Scientist: The starting design is a nanobody against integration host factor from Dietzia.

The target sequence is MSLPTLTPEQRAQALEKAAQARQLRAKLKEDIAAGKVTLPALMDDEFGPYADTPEIVNKTKVVQLLQAVKGIGTVKAETLMAQCNIAENRRLGGLGRDQRRRLTQALAEVTG

The nanobody sequence is EVQLVESGGGLVQAGGSLRLSCVASGITVSTAILAWYRQPPGNERDWVATIWAGMTGYADSVKGRFTVSRDNAKNTLYLQMNSLEPEDTATYYCWDHKSKIWGQGTLVTVSS

Predicted starting complex, target first:
């Protein structure tokens, strides 16, 4: 199955939109590292400064969000996800209610 | 019902220190996502610090000078403010993320 053919203008718009999304996700990770945005809040659909771009938040991989938290590197992030039965490539918007509750509790224990 | 009561504001000389308190009821401070915000005269509220579980985060403008902490036995959130500058003059509020309740605020005035 071939991909749809895009005009040059459509390709340029798609590239610009992708770049904006990358910039917003990078800023989101910075805000998490600073503590301005917290993962428990995001898991409760409280996106704070990102309330107008929920798709950016929801399409971000959980492992990337976890690794943005100070003190949580790759090993801790993978361990937390395994403990909460969260697949490696799962995006925030794809977490079920029980996974969100378990991850919040696990984060509180690791940081407490 | 959630209530947050700030206290400890006042007039202090530049270079001085002050500790703010936020006594909470209706929530458990040890597990809540709590933050300090401040509103300089004639300006919007700005994020200052966040605490949840064992994690803290600070705005760049206060990092190294302010410390957020809590006393779980007293169900109280603290903001220790050191090396105060005139730019720190503001009404300081505590904020509970889940309930979206603000305290009444406590005024801090830093004179040169």
């Amino acid at each position: 199955m071939s991909l749809p053919t895009l005009t040059p203008e459509q390709r340029a718009q798609a590239l610009e939109k992708a770049a904006q999304a990358r910039q917003l996700r990078a800023k989101l990770k910075e805000d998490i590292a600073a503590g301005k945005v917290t993962l428990p809040a995001l898991m409760d659909d409280e996106f704070g400064p990102y309330a107008d771009t929920p798709e950016i938040v929801n399409k971000t991989k959980v492992v990337q969000l976890l690794q943005a938290v100070k003190g949580i590197g790759t090993v801790k992030a993978e361990t937390l996800m395994a403990q909460c039965n969260i697949a490696e490539n799962r995006r925030l918007g794809g977490l079920g209610r029980d996974q969100r509750r378990r991850l919040t509790q696990a984060l509180a224990e690791v940081t407490g | 019902e959630v209530q947050l009561v700030e206290s400890g504001g006042g007039l202090v000389q530049a270079g001085g220190s002050l500790r703010l308190s936020c006594v909470a009821s209706g929530i458990t401070v040890s597990t809540a996502i709590l933050a300090w915000y401040r509103q300089p005269p004639g300006n919007e509220r700005d994020w200052v610090a966040t605490i949840w579980a064992g994690m803290t985060g600070y705005a760049d403008s206060v990092k190294g000078r302010f410390t957020v902490s809590r006393d779980n036995a007293k169900n109280t959130l603290y903001l220790q403010m050191n090396s105060l500058e005139p730019e720190d003059t503001a009404t300081y509020y505590c904020w509970d993320h889940k309930s979206k309740i603000w305290g009444q605020g406590t005024l801090v005035t830093v004179s040169s």

How does it sit on the target?

Colleague: It has no reliable predicted placement. All structures and binding effects here are computed, not measured, and may be mistaken. Residues are numbered sequentially along each chain, without an antibody numbering scheme.

Scientist: The first variant takes the binder's Gly54 to Lys and Met55 to Gln, both in CDR2 and neither with known contacts. What happens?

Colleague: Predicted affinity increases, and this becomes the working design. Lys54 lies against the target's Thr111 and Gly112, with a backbone-to-backbone hydrogen bond to Thr111. Gln55 touches Thr111 and hydrogen-bonds to the target's Lys70 backbone. These polar contacts may anchor the loop, though neither edit can be credited alone.

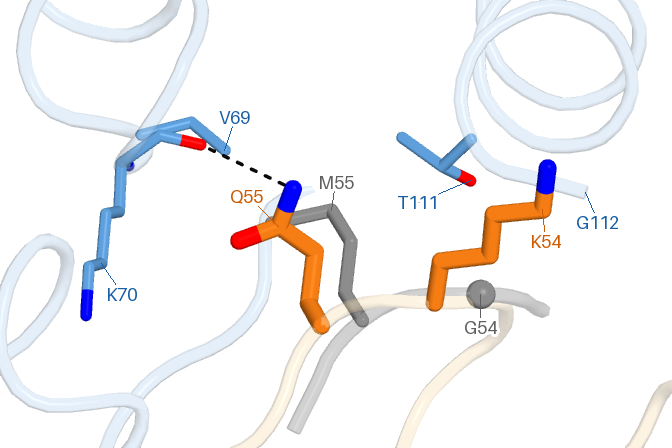
Gly54 to Lys and Met55 to Gln near target Lys70, Thr111 and Gly112, with old side chains gray, new ones orange and target residues blue. In every panel, a dashed line is a polar contact in that particular model; the text counts only contacts that most of the models share.

Scientist: What about Lys54 to Leu, replacing the side chain beside the target's Thr111 and Gly112?

Colleague: That comes out far behind in the prediction, with no dependable pose. Leucine could make the same backbone bond, so lysine's charge or reach probably matters at this end of the target chain.

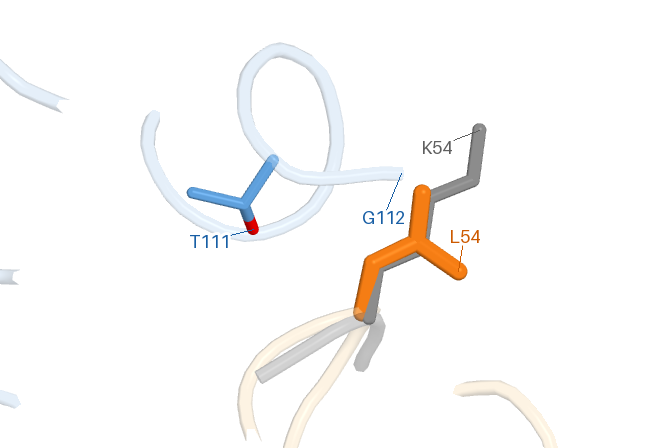
Lys54 to Leu beside target Thr111 and Gly112.

Scientist: In the binder's CDR2, Thr50 hydrogen-bonds to the target's Gly35 backbone. How does Thr50 to His fare?

Colleague: Predicted affinity decreases sharply, and the placement becomes uncertain. A ring may be unable to bond where threonine's short hydroxyl does.

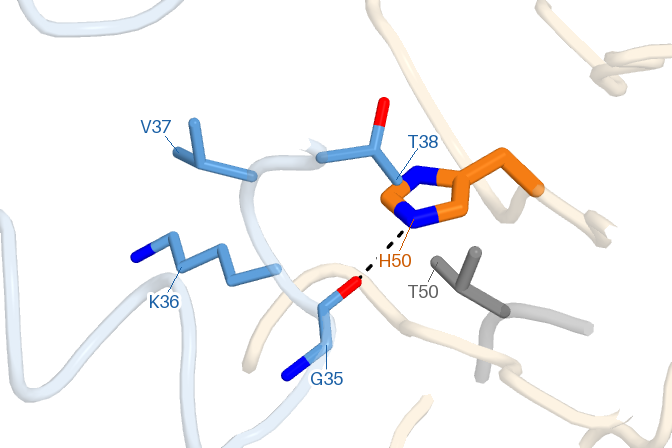
Thr50 to His near target Gly35, Lys36 and Thr38.

Scientist: Take Ile33 to Leu in CDR1 with Tyr58 to Phe in CDR2. Ile33 rests on the target's Pro40, and Tyr58 bonds backbone to backbone with its Ala34.

Colleague: The pair is expected to reduce affinity, and no clear pose emerges. Either the altered branching against Pro40 or the missing hydroxyl could be responsible.

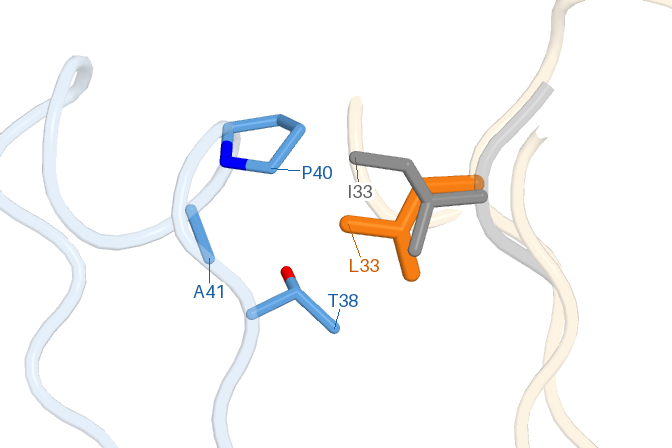
Ile33 to Leu near target Thr38, Pro40 and Ala41.

Scientist: And Lys54 to Ser, again at the contact with the target's Thr111 and Gly112?

Colleague: It comes out behind in the prediction, though less so than leucine, and lacks a settled pose. Polarity alone seems a poor substitute for a long, charged side chain.

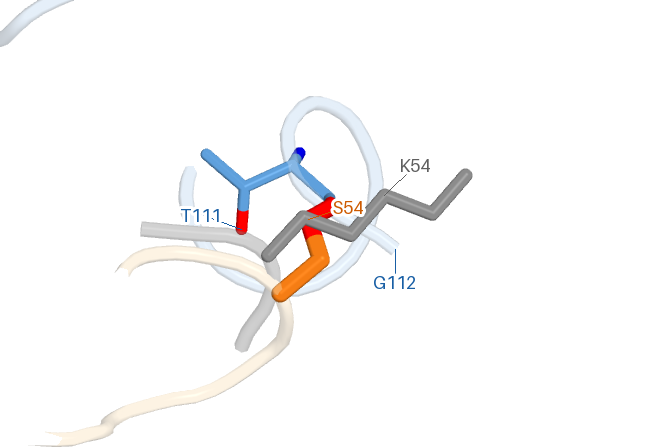
Lys54 to Ser beside target Thr111 and Gly112.

Scientist: Neither the binder's Ala32 in CDR1 nor its Lys98 in CDR3 touches the target steadily. What do Ala32 to Ser and Lys98 to Asn do together?

Colleague: Predicted affinity decreases, and the pose is no longer reliable. The contacts offer no explanation.

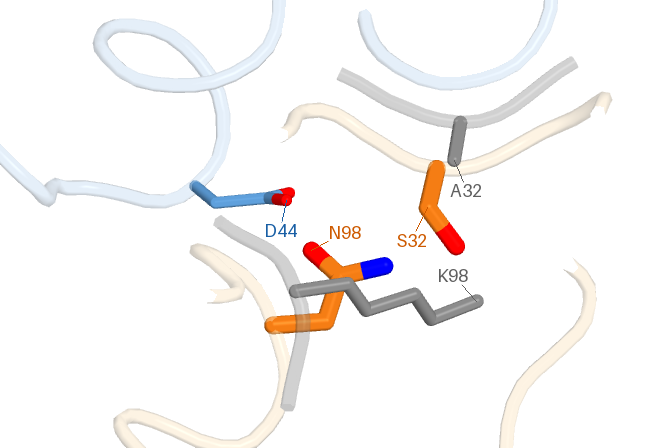
Ala32 to Ser and Lys98 to Asn, shown with target Asp44.

Scientist: His97 in CDR3 lies against the target's Ala41 and Glu46. What about His97 to Lys?

Colleague: That is expected to reduce affinity greatly, and it leaves the placement unresolved. A positive charge looks suitable near the target's Asp44 and Glu46, so simple charge pairing doesn't account for this.

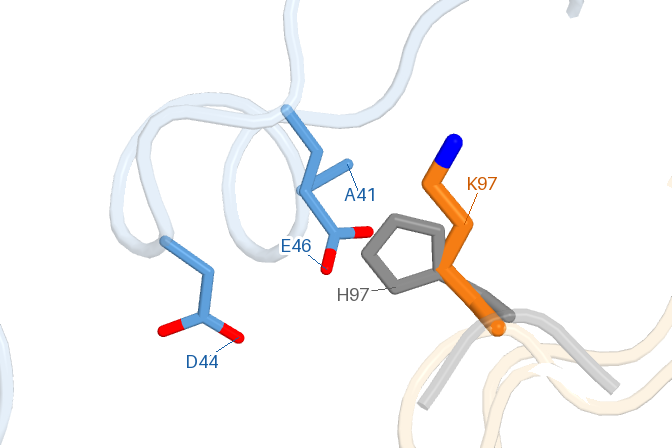
His97 to Lys near target Ala41, Asp44 and Glu46.

Scientist: Suppose we combine Ile33 to Leu, at the target's Pro40, with Lys54 to Pro, at its Thr111 and Gly112.

Colleague: The variant falls far behind in the prediction, without a trustworthy pose. Proline restricts the backbone and lacks an amide hydrogen, which could disturb the pairing with Thr111, but Leu33 may contribute too.

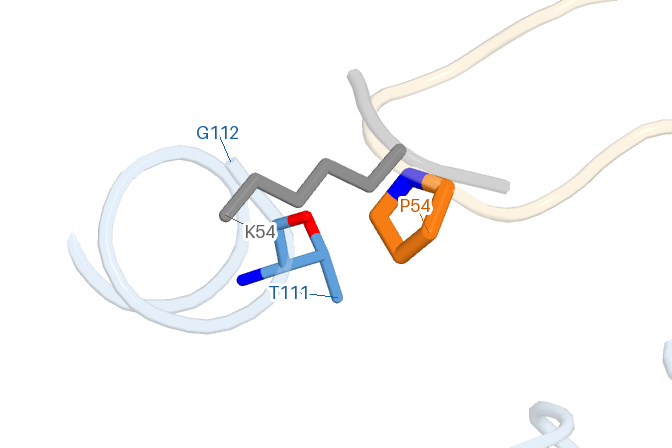
Lys54 to Pro beside target Thr111 and Gly112.

Scientist: In CDR2, Trp52 covers the target's Thr38, Pro40 and Leu107, while Tyr58 has its backbone bond to Ala34. How about Trp52 to Tyr with Tyr58 to Leu?

Colleague: Predicted affinity decreases, and the binder has no definite placement. Tyrosine may cover that largely nonpolar patch less fully than tryptophan, although the effect can't be separated from losing the ring at 58.

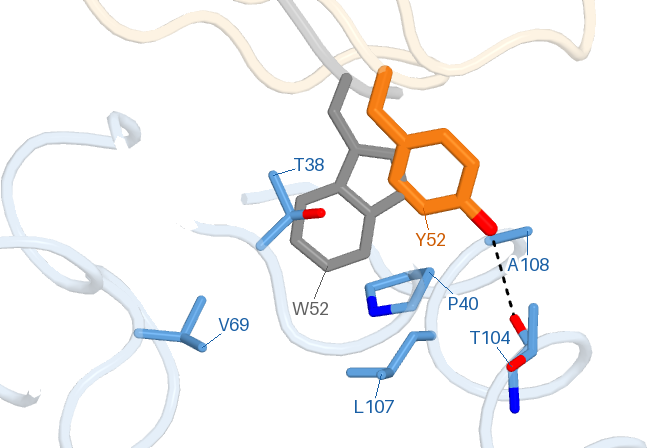
Trp52 to Tyr near target Thr38, Pro40, Leu107 and Ala108.

Scientist: What happens with His97 to Glu, where the histidine meets the target's Ala41 and Glu46?

Colleague: Predicted affinity increases greatly, making this the working design. Glu97 keeps those contacts, despite sitting near the like charges of the target's Asp44 and Glu46. Elsewhere, the binder's Ile33 gains contact with Ala41, Trp52 reaches Ala108, and Lys54 forms a salt bridge with Glu109. Lys54 leaves Gly112, and Gln55 gives up its contacts with Lys70 and Thr111. The benefit may come from this resettling of the interface, since the local charges don't explain it.

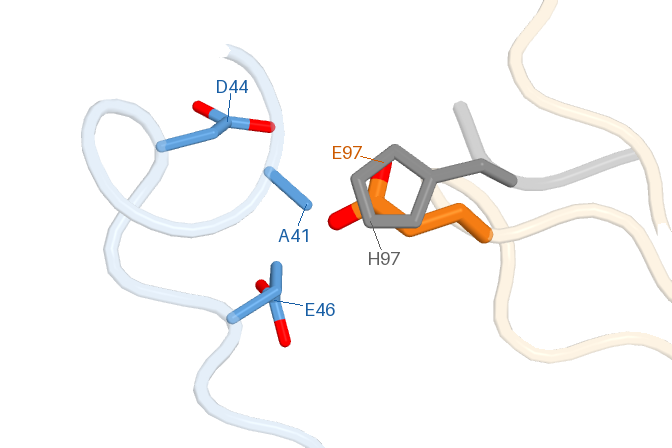
His97 to Glu near target Ala41, Asp44 and Glu46.

Scientist: Ala53 in CDR2 now sits against the target's Ala108. What does Ala53 to Trp do?

Colleague: It comes out far behind in the prediction. Trp53 touches the target's Pro40 and Ala108, and the binder's Ile33 and Trp52 pick up Thr38, with Trp52 also reaching Val69. But Trp52 loses Ala108, and Lys54 loses both Thr111 and the Glu109 salt bridge. The bulk probably displaces its neighbors from the target helix.

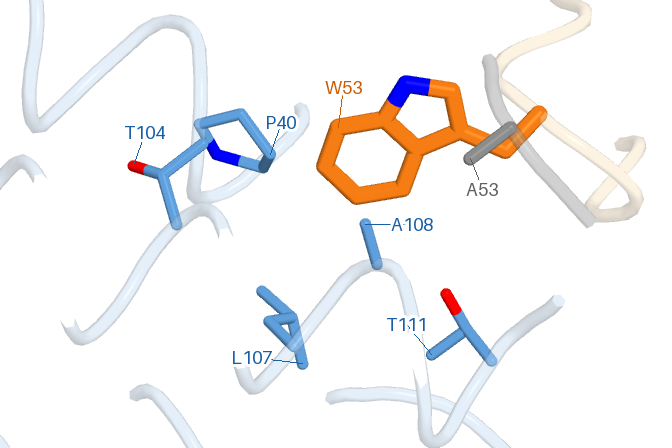
Ala53 to Trp near target Pro40, Leu107 and Ala108.

Scientist: Also in CDR2, Thr56 grazes the target's Lys70, and Gly57 brushes its Ala34 and Gly35. What of Thr56 to Val with Gly57 to Glu?

Colleague: Together they are expected to reduce affinity sharply, and no firm pose remains. The lost hydroxyl could matter, as could a side chain where glycine had none.

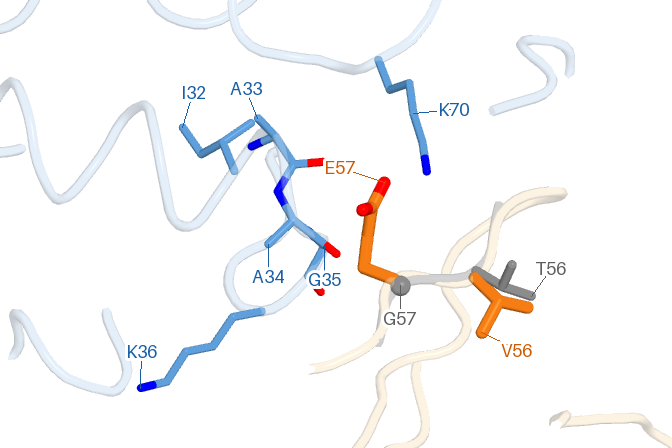
Thr56 to Val and Gly57 to Glu, laid onto the working design's pose near target Ala34, Gly35 and Lys70.

Scientist: And Gly57 to Val alone, at that light contact with the target's Ala34 and Gly35?

Colleague: Predicted affinity again decreases steeply, with the placement uncertain. Both variants fit the idea that position 57 needs glycine's small size or backbone freedom, however slight its contacts look.

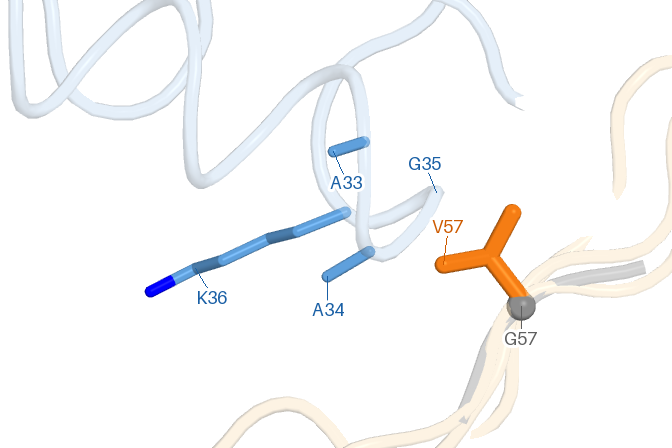
Gly57 to Val, laid onto the working design's pose near target Ala34 and Gly35.

Scientist: Consider Ala53 to Tyr with Lys98 to Ile. Ala53 meets the target's Ala108, and Lys98 only skims its Asp44.

Colleague: That variant lands far behind in the prediction. Tyr53 keeps Ala108, and Ile98 lies against Asp44. The binder's Ile33 gains Thr38, Trp52 gains Val69, and Lys54 hydrogen-bonds to the Gly112 backbone. However, the framework's Trp47 loses the target's Ala34, Trp52 loses Ala108, and the Glu109 salt bridge breaks. The resemblance to Trp53 suggests crowding, though a nonpolar residue beside Asp44 may also cost something.

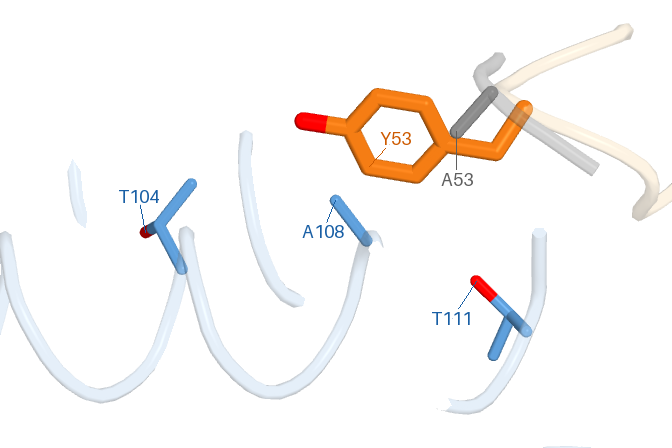
Ala53 to Tyr near target Thr104, Ala108 and Thr111.

Scientist: What about Ala53 to Ser with Lys54 to Gly? Ala53 touches the target's Ala108, while Lys54 pairs with Glu109 and rests on Thr111.

Colleague: A large drop in affinity is predicted. Ser53 hydrogen-bonds to Thr111 and to the backbones of Ala108 and Gly112, and Gly54 makes a backbone bond with Thr111. Trp52 gains Thr38 and Gln55 gains Thr111. Yet the salt bridge is gone, Trp52 leaves Leu107 and Ala108, and Trp47 leaves Ala34. The new hydrogen bonds apparently don't repay the lost charge pair and nonpolar contact.

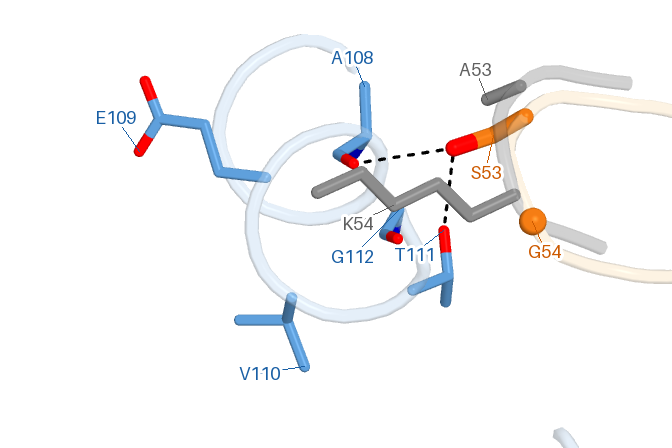
Ala53 to Ser and Lys54 to Gly near target Ala108, Glu109, Thr111 and Gly112.

Scientist: How does Tyr58 to Asp fare, given the tyrosine's backbone bond to the target's Ala34?

Colleague: It is expected to reduce affinity. Asp58 loses the bond and makes only glancing contact with Ala34. Tyrosine may help hold the binder's backbone in position, which would also fit the variants containing Phe58 and Leu58.

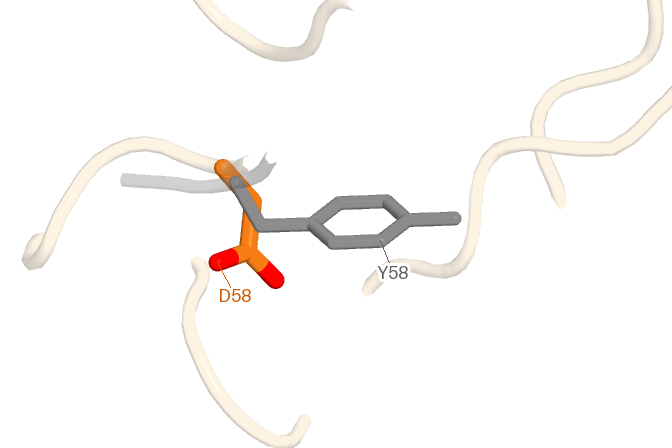
Tyr58 to Asp, with no target residue close enough to be drawn.

Scientist: And Thr50 to Ser, at the hydrogen bond to the target's Gly35 backbone?

Colleague: It comes out far behind in the prediction, with no reliable pose. Serine keeps the hydroxyl, so threonine's methyl group may orient it or fill a small space. Taken with histidine, this suggests a need for threonine's particular shape.

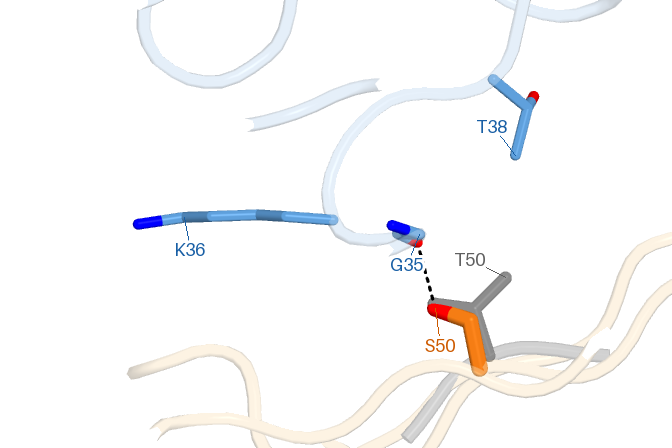
Thr50 to Ser near target Gly35, Lys36 and Thr38.

Scientist: Which design is best overall?

Colleague: The one carrying Gly54 to Lys, Met55 to Gln and His97 to Glu. It is far ahead of the start in the prediction, though its interface is modelled with only moderate confidence.

Its sequence is EVQLVESGGGLVQAGGSLRLSCVASGITVSTAILAWYRQPPGNERDWVATIWAKQTGYADSVKGRFTVSRDNAKNTLYLQMNSLEPEDTATYYCWDEKSKIWGQGTLVTVSS

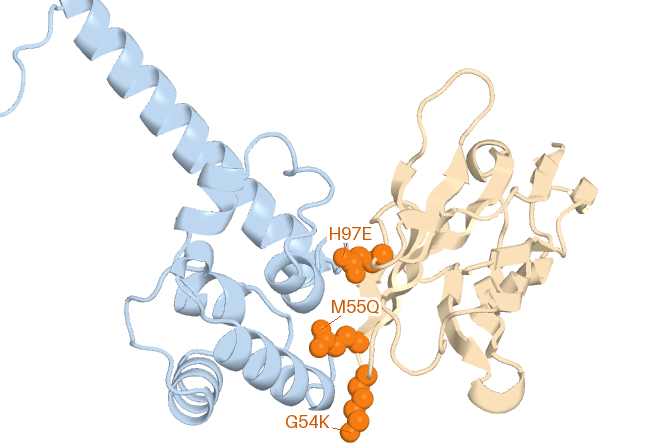
The final complex, with the target pale blue, the binder pale orange and side chains that differ from the start as orange spheres.

Scientist: So what does this target want from a binder?

Colleague: The predictions favor a nonpolar center, with the binder's Ile33 on the target's Pro40 and Ala41, Trp52 across Pro40, Leu107 and Ala108, and a small Ala53 against Ala108. Beside it, they favor a long, positive Lys54 reaching Glu109, and a polar Gln55 bonding to the Leu107 backbone.

Along the target's Ala34 to Lys36, the binder's Trp47 supplies a broad aromatic surface, Thr50 and Tyr58 bond to the backbone, and position 57 is best left as glycine. In CDR3, Lys100 pairs with the target's Glu46, and glutamate is favored at 97 despite its acidic neighbors.

The predictions argue against large rings at 53, side chains at 57, lysine at 97, and replacing Thr50, Lys54 or Tyr58. They also discourage accepting new contacts at the expense of the Glu109 salt bridge and Trp52's hold on the helix.